The target, a nuclear transport factor 2 family protein from Pseudomonadota, had this sequence: MQDIPDKAAIEAAGLDILDRHMAALNAYDAKAMAALMHFPHPRLAEGKVTVYDGPDSNPMDLFDRLKAQDDWHHSEWNERELIQFNANKAHWRLVYTRFRTDGSVIGVYDSLYILTRLDGRWGIQSRSSFGP

The starting design was an 83-residue minibinder: SDDDDPAIDAALDGNDVPEKTDEELAEVAAAVGLAADTVIAQHKDLRQLNEDFKRQNGRKLKSKSLKFILRRMIKEARELAAQ

Backbone model:
Amino acid sequence: MQDIPDKAAIEAAGLDILDRHMAALNAYDAKAMAALMHFPHPRLAEGKVTVYDGPDSNPMDLFDRLKAQDDWHHSEWNERELIQFNANKAHWRLVYTRFRTDGSVIGVYDSLYILTRLDGRWGIQSRSSFGP
Amino acid sequence: SDDDDPAIDAALDGNDVPEKTDEELAEVAAAVGLAADTVIAQHKDLRQLNEDFKRQNGRKLKSKSLKFILRRMIKEARELAAQ
């Protein structure tokens, strides 16, 4: 038996990754964002699949459009729940809020992130969002 | 602390954002140091956000999520006003 999962350790690693992901997003730091991912990285939203195939694939492209169209300023996590896991994979149900520059809310979105542990490193492998 | 703000608690009802009169919301606004019109707009927005989330996802936001969102709306409005 090689896969005796340590839930506390997996949960702590996931929360750290999610904290750093949100910090990178809010700093608009595409390089830091990519460093927290595994590739290929599919994002599923509104019936569309976007696959980021490597670190140079610009994982901030959605937020370029959100800034221009919705005055996106930053996002915050509302809810973070580890729902399924083993030693090398974790499914997180997440709720996040997008804010405009004036502090008003663009929207509140449910989502699922899949984290994987590859070569000893946890990273975000895939994102599914119930909003745009 | 932000978690124990009775004005925020009074604006909410568990997982719901109940309708409030302008007078009720003006009292909230006075308690949190914002203009009444700002808090009236925030309340309307929060009601719509809660209804949109329920319609989109088939479940209500948790009460802590509603408090979190309203607290952030108030905090951001205060910070903007201080600039």

The site lay across the target's strands and adjoining loops, where nonpolar V95, F99, V105 and V108 sat among acidic E76, E79 and D110. The binder met it with helix 3, helix 4 and the loop between them. All structures and binding outcomes described here were computed, not measured. Each variant was made from, and compared with, the best design so far, called the baseline.

## Variant 1: L80->K

The L80->K change was predicted to be affinity-neutral and was not kept. Leucine on helix 4 rested against target D102, whereas lysine only grazed it, gaining no evident benefit from the opposite charge.

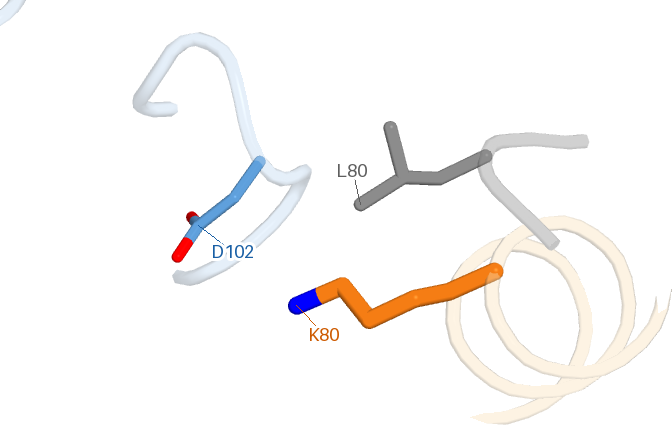
L80->K beside target D102, with the old side chain gray, the new one orange and target residues blue. Here and below, any dashes link polar atoms that lie close in one sampled model; the text follows the consensus of the predictions, so the two can differ.

## Variant 2: F53->V

In silico, the affinity of F53->V fell far below the baseline. Phenylalanine on helix 3 had covered target V95, V108 and D110. The variant could not be placed reliably, perhaps because valine was too short to span that surface.

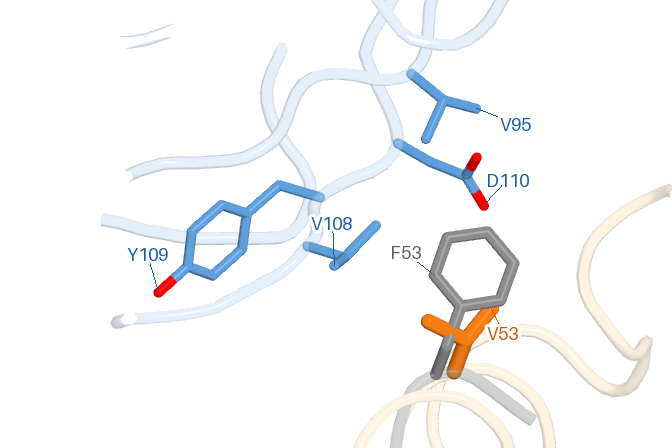
F53->V with target V95, V108, Y109 and D110.

## Variant 3: F53->E

With F53->E, predicted binding went down sharply, and no dependable pose emerged. Glutamate would replace the ring's contacts with a charge beside the target's valines and acidic D110, probably a poor match for both.

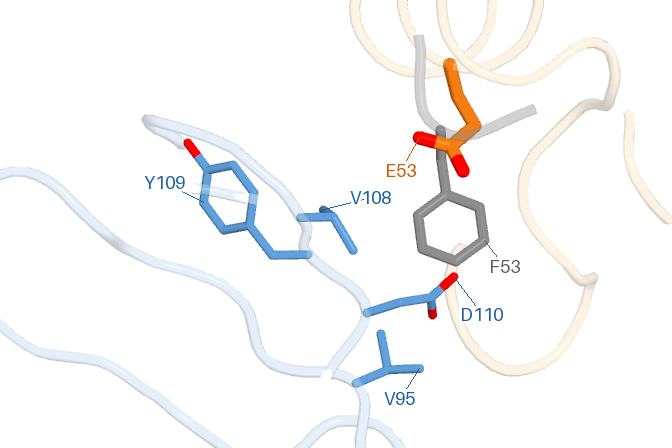
F53->E with target V95, V108, Y109 and D110.

## Variant 4: R72->S

Swapped into the baseline, R72->S impaired modelled binding. Arginine on helix 4 had formed a salt bridge with target E76 and lain against F99. Losing these contacts may explain the decline, although the variant's pose was uncertain.

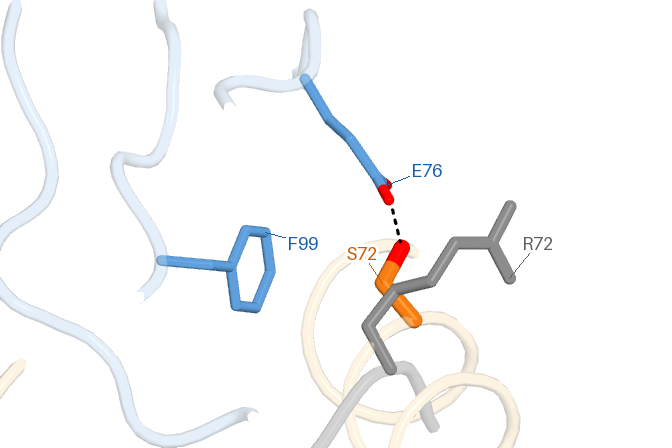
R72->S with target E76 and F99.

## Variant 5: Q56->L/S65->K

The pair Q56->L/S65->K was predicted to be strongly affinity-reducing. Q56 on helix 3 had only brushed target F130, while S65 on helix 4 had hydrogen-bonded to target E79. The variant had no reliable pose, and neither change could be blamed alone.

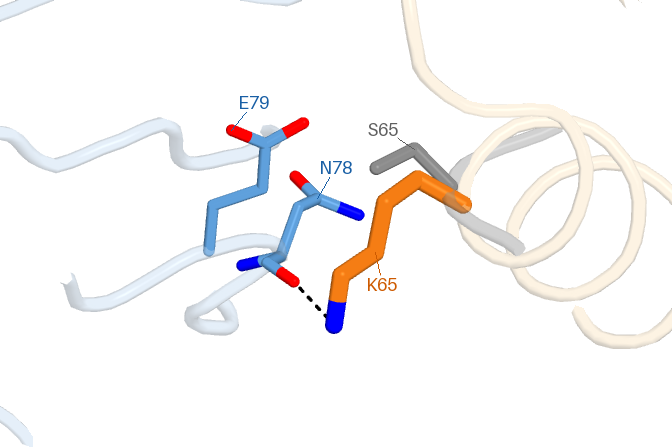
S65->K with target N78 and E79.

## Variant 6: S65->N

The computed affinity of S65->N declined relative to the baseline. Asparagine can form hydrogen bonds, but it may have been too large to replace serine against target E79. Its own contacts could not be established.

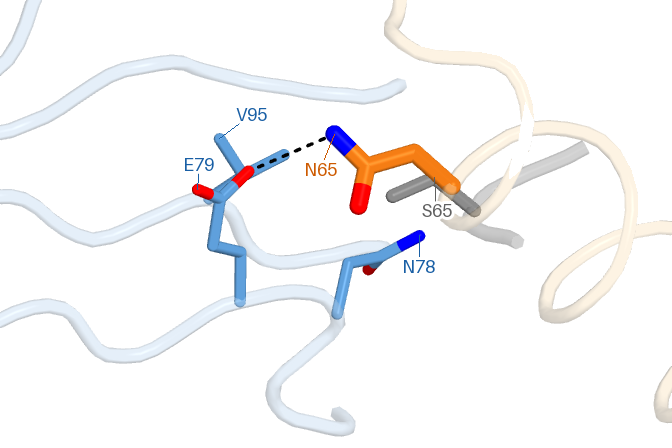
S65->N with target N78, E79 and V95.

## Variant 7: L49->M

With L49->M, predicted binding went down. Leucine on helix 3 had touched target V105. The longer methionine may have fitted poorly there, but no trustworthy pose was available to confirm this.

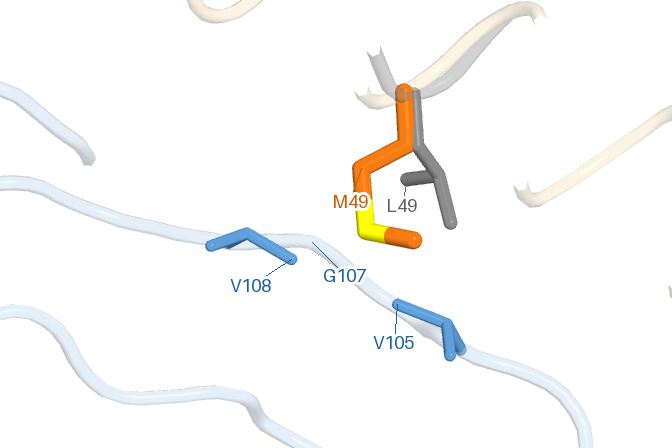
L49->M with target V105, G107 and V108.

## Variant 8: F68->K/R72->S

Introduced together, F68->K/R72->S boosted modelled binding and became the new baseline. On helix 4, F68 had rested against target E76 and N78, whereas K68 hydrogen-bonded to the backbone of target W77. S72 replaced arginine's salt bridge to target E76 with a hydrogen bond and still touched F99. Elsewhere, binder S65 and I69 gained contacts with target N78, and the binder's own E76 hydrogen-bonded to target H74.

Because R72->S alone had been unfavorable, lysine evidently made the difference when serine was present. Its flexible, positive side chain probably suited this polar, acidic strand better than an aromatic ring.

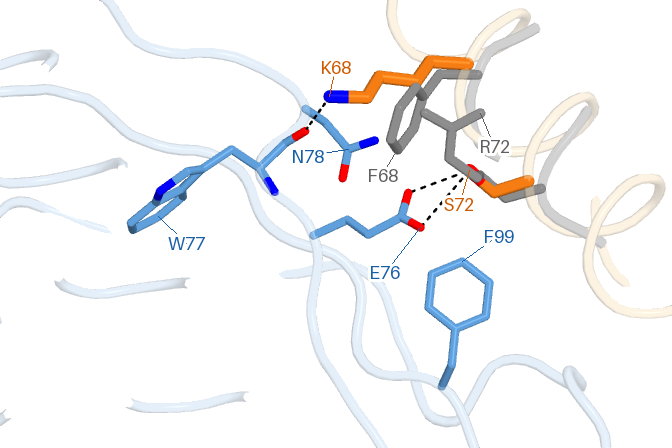
F68->K/R72->S with target E76, W77, N78 and F99.

## Variant 9: L49->A

The L49->A change was predicted to be affinity-enhancing and was carried forward. Where leucine had pressed on target V105, alanine only skimmed V105 and V108. However, binder D45 gained a hydrogen bond to the target's V105 backbone and binder I69 reached target T97, while binder E76 lost its bond to target H74. Taken with the methionine result, this suggested that a small residue let helix 3 settle more favorably.

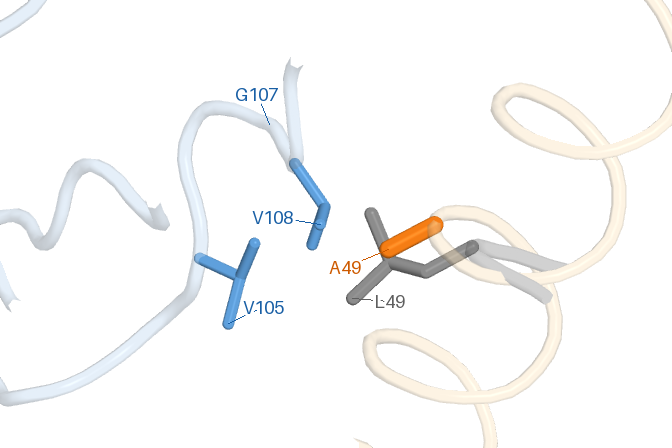
L49->A with target V105, G107 and V108.

## Variant 10: F53->L

In silico, the affinity of F53->L dropped far below the baseline, and its placement was uncertain. The ring had contacted target V95, V108, Y109 and D110. Since leucine, like valine, was a poor substitute, a broad, flat shape appeared to matter beyond hydrophobicity alone.

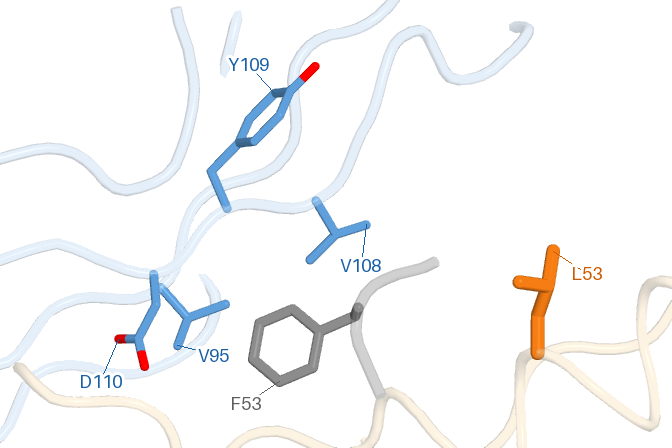
F53->L, laid onto the earlier design's pose, with target V95, V108, Y109 and D110.

## Variant 11: E76->R

With E76->R on the binder's helix 4, predicted binding went up, and the change was kept. Glutamate had lain against target H74 and G103. Arginine retained the G103 contact and hydrogen-bonded to target H73 and the T101 backbone, although binder I69 left target T97. Arginine's reach and hydrogen-bond donors probably suited this edge of the site.

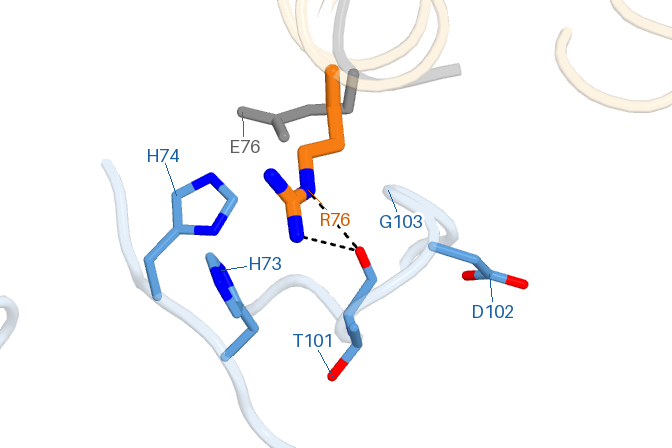
Binder E76->R with target H73, H74, T101, D102 and G103.

## Variant 12: Q56->I

Swapped into the baseline, Q56->I did not appreciably alter modelled binding and was set aside. Glutamine by now touched target F130 and hydrogen-bonded to its backbone, while isoleucine made only glancing contact. That bond apparently added little.

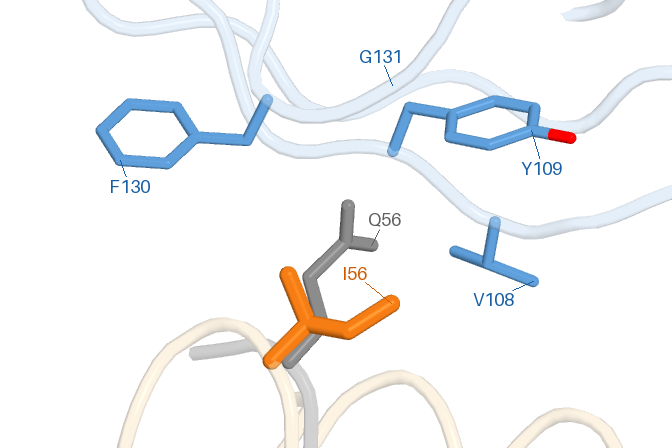
Q56->I with target V108, Y109, F130 and G131.

## Variant 13: M73->H

The M73->H change was predicted to be affinity-reducing. Methionine on helix 4 had leaned on target V105. Histidine instead hydrogen-bonded to the backbones of target G103 and S104, and binder R76 lost its bond to target H73. The new polar contacts seemingly did not repay these losses.

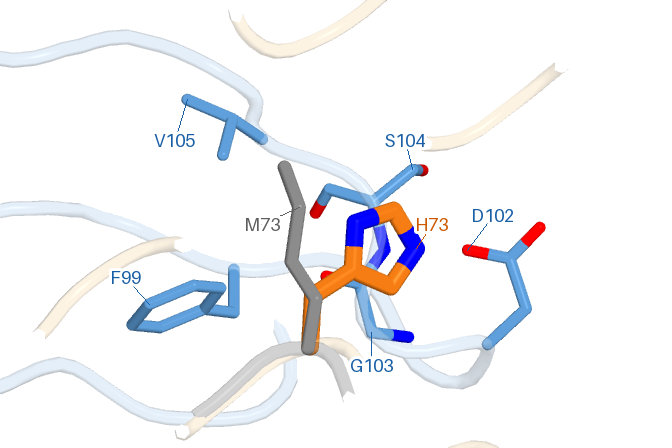
M73->H with target F99, D102, G103, S104 and V105.

## Variant 14: S72->A

The computed affinity of S72->A was on par with the baseline, so serine stayed. Alanine preserved the contact with target F99 but gave up the hydrogen bond to target E76, which therefore seemed dispensable.

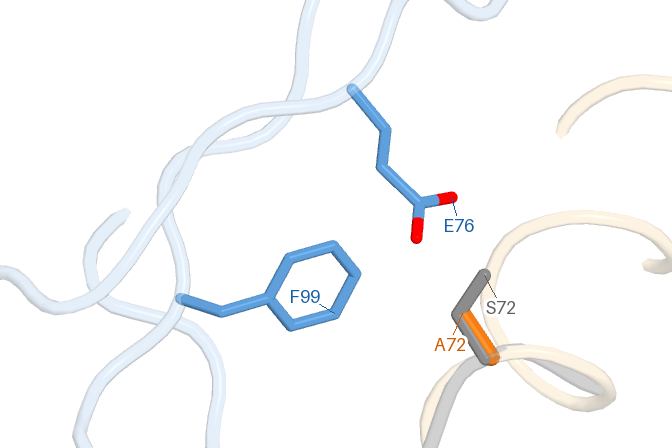
S72->A with target E76 and F99.

## Variant 15: R59->D

With R59->D, predicted binding went down steeply. Arginine in the binder's loop had formed a salt bridge with target D110, despite lying near target R93. The variant lacked a dependable pose, but aspartate would probably turn the attraction to D110 into repulsion.

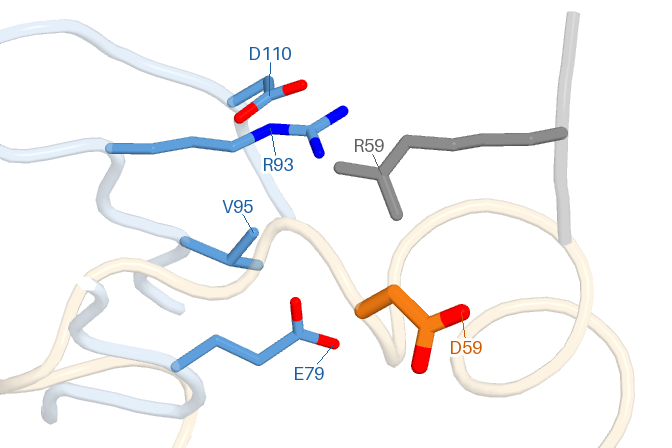
R59->D, laid onto the earlier design's pose, with target E79, R93, V95 and D110.

## Variant 16: D45->N

Placed in the baseline, D45->N boosted modelled binding and was retained. On helix 3, both residues touched target S104 and hydrogen-bonded to the V105 backbone, but asparagine also nestled against V105. A neutral amide may have been easier to bury beside valine than a carboxylate. The gain came even though binder R76 lost its bond to target H73.

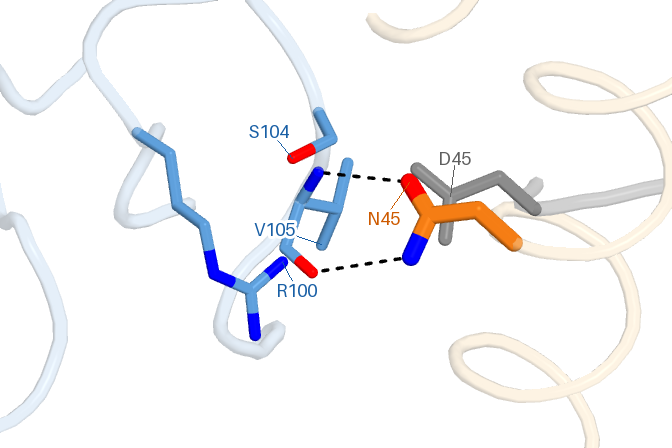
D45->N with target R100, S104 and V105.

## Variant 17: N45->S

The N45->S change was predicted to be affinity-reducing. Serine made the same kinds of contact with target S104 and V105, so the local contacts did not explain the result. A wider shift may have been responsible: binder Q42 engaged the target's D102–S104 loop, while binder K62, I69 and M73 lost contacts with target E79, V108 and V105, respectively.

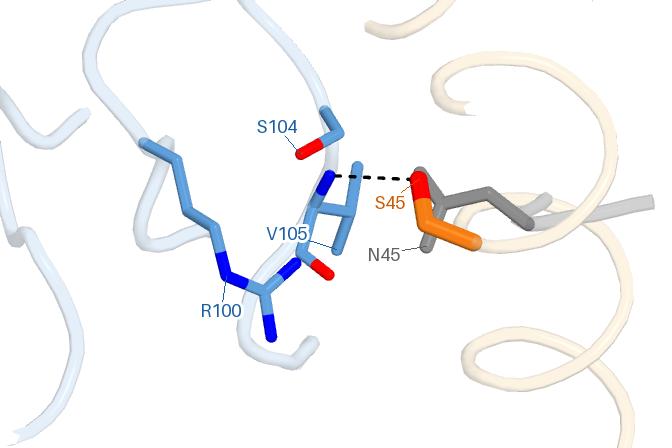
N45->S with target R100, S104 and V105.

## Variant 18: L61->H

In silico, the affinity of L61->H declined greatly. In the binder's loop, histidine touched target V108 as leucine had, but binder N45 and A49 lost packing against target S104 and V105, respectively. A polar ring may have suited this nonpolar spot poorly and disturbed helix 3.

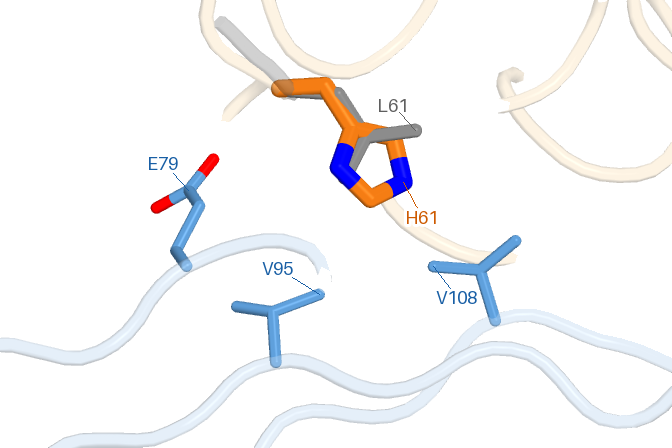
L61->H with target E79, V95 and V108.

## Variant 19: L61->K

With L61->K, predicted binding fell sharply. Unlike leucine on target V108, lysine found no lasting partner, and binder R59 and K62 lost their interactions with target E79. As with histidine, a new contact between binder F53 and target Y109 did not compensate. Both results pointed to a need for a nonpolar residue here.

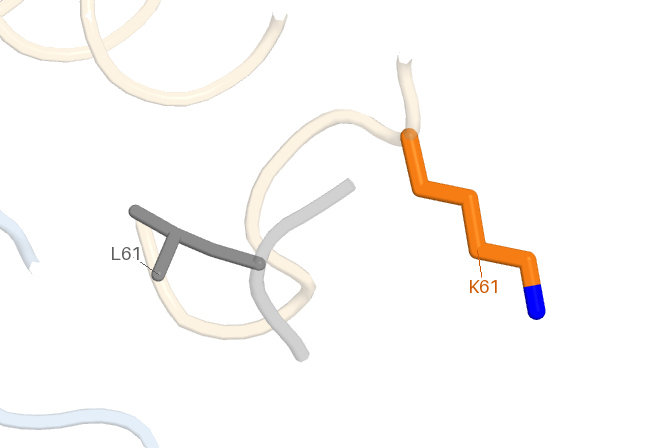
L61->K, with the old binder laid onto the new pose and no target residue close enough to be drawn.

## The overall best design

Variant 16 was the best design, carrying D45->N/L49->A/F68->K/R72->S/E76->R. It was predicted to bind far better than the start, and its interface was modelled with confidence.

Its sequence was: SDDDDPAIDAALDGNDVPEKTDEELAEVAAAVGLAADTVIAQHKNLRQANEDFKRQNGRKLKSKSLKKILRSMIKRARELAAQ

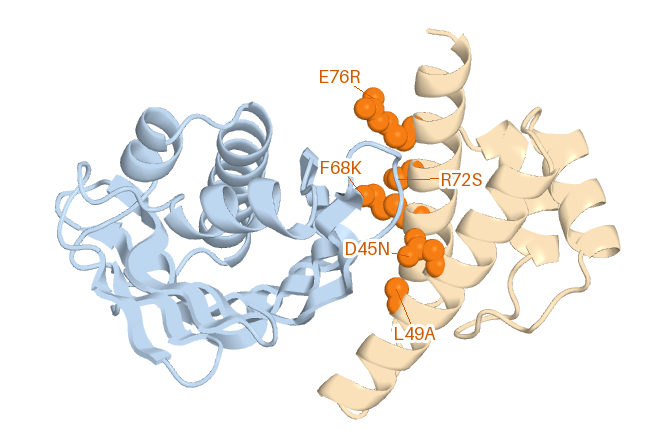
The whole final complex, with the target pale blue, the binder pale orange and side chains that differ from the start as orange spheres.

Against this target, the predictions favored a nonpolar center on the binder: aromatic F53 over target V95 and V108, L61 against V108, and M73 against V105. Binder I69 shared this surface but was never varied. Around the center, they favored positive binder residues facing target acids, with R59 paired to E79 and D110, and K68 paired to E76 and bonded to the W77 backbone.

At the target's T101–V105 loop, the preferred binder residues were N45 and R76, both hydrogen-bonded to the backbone. Small side chains suited binder positions 49 and 65, and also 72 when K68 was present, while positions 56 and 80 tolerated the single changes tried. The predictions argued against replacing the ring at 53, putting polar residues at 61 or 73, reversing the charge at 59, or adding bulk at 49 or 65.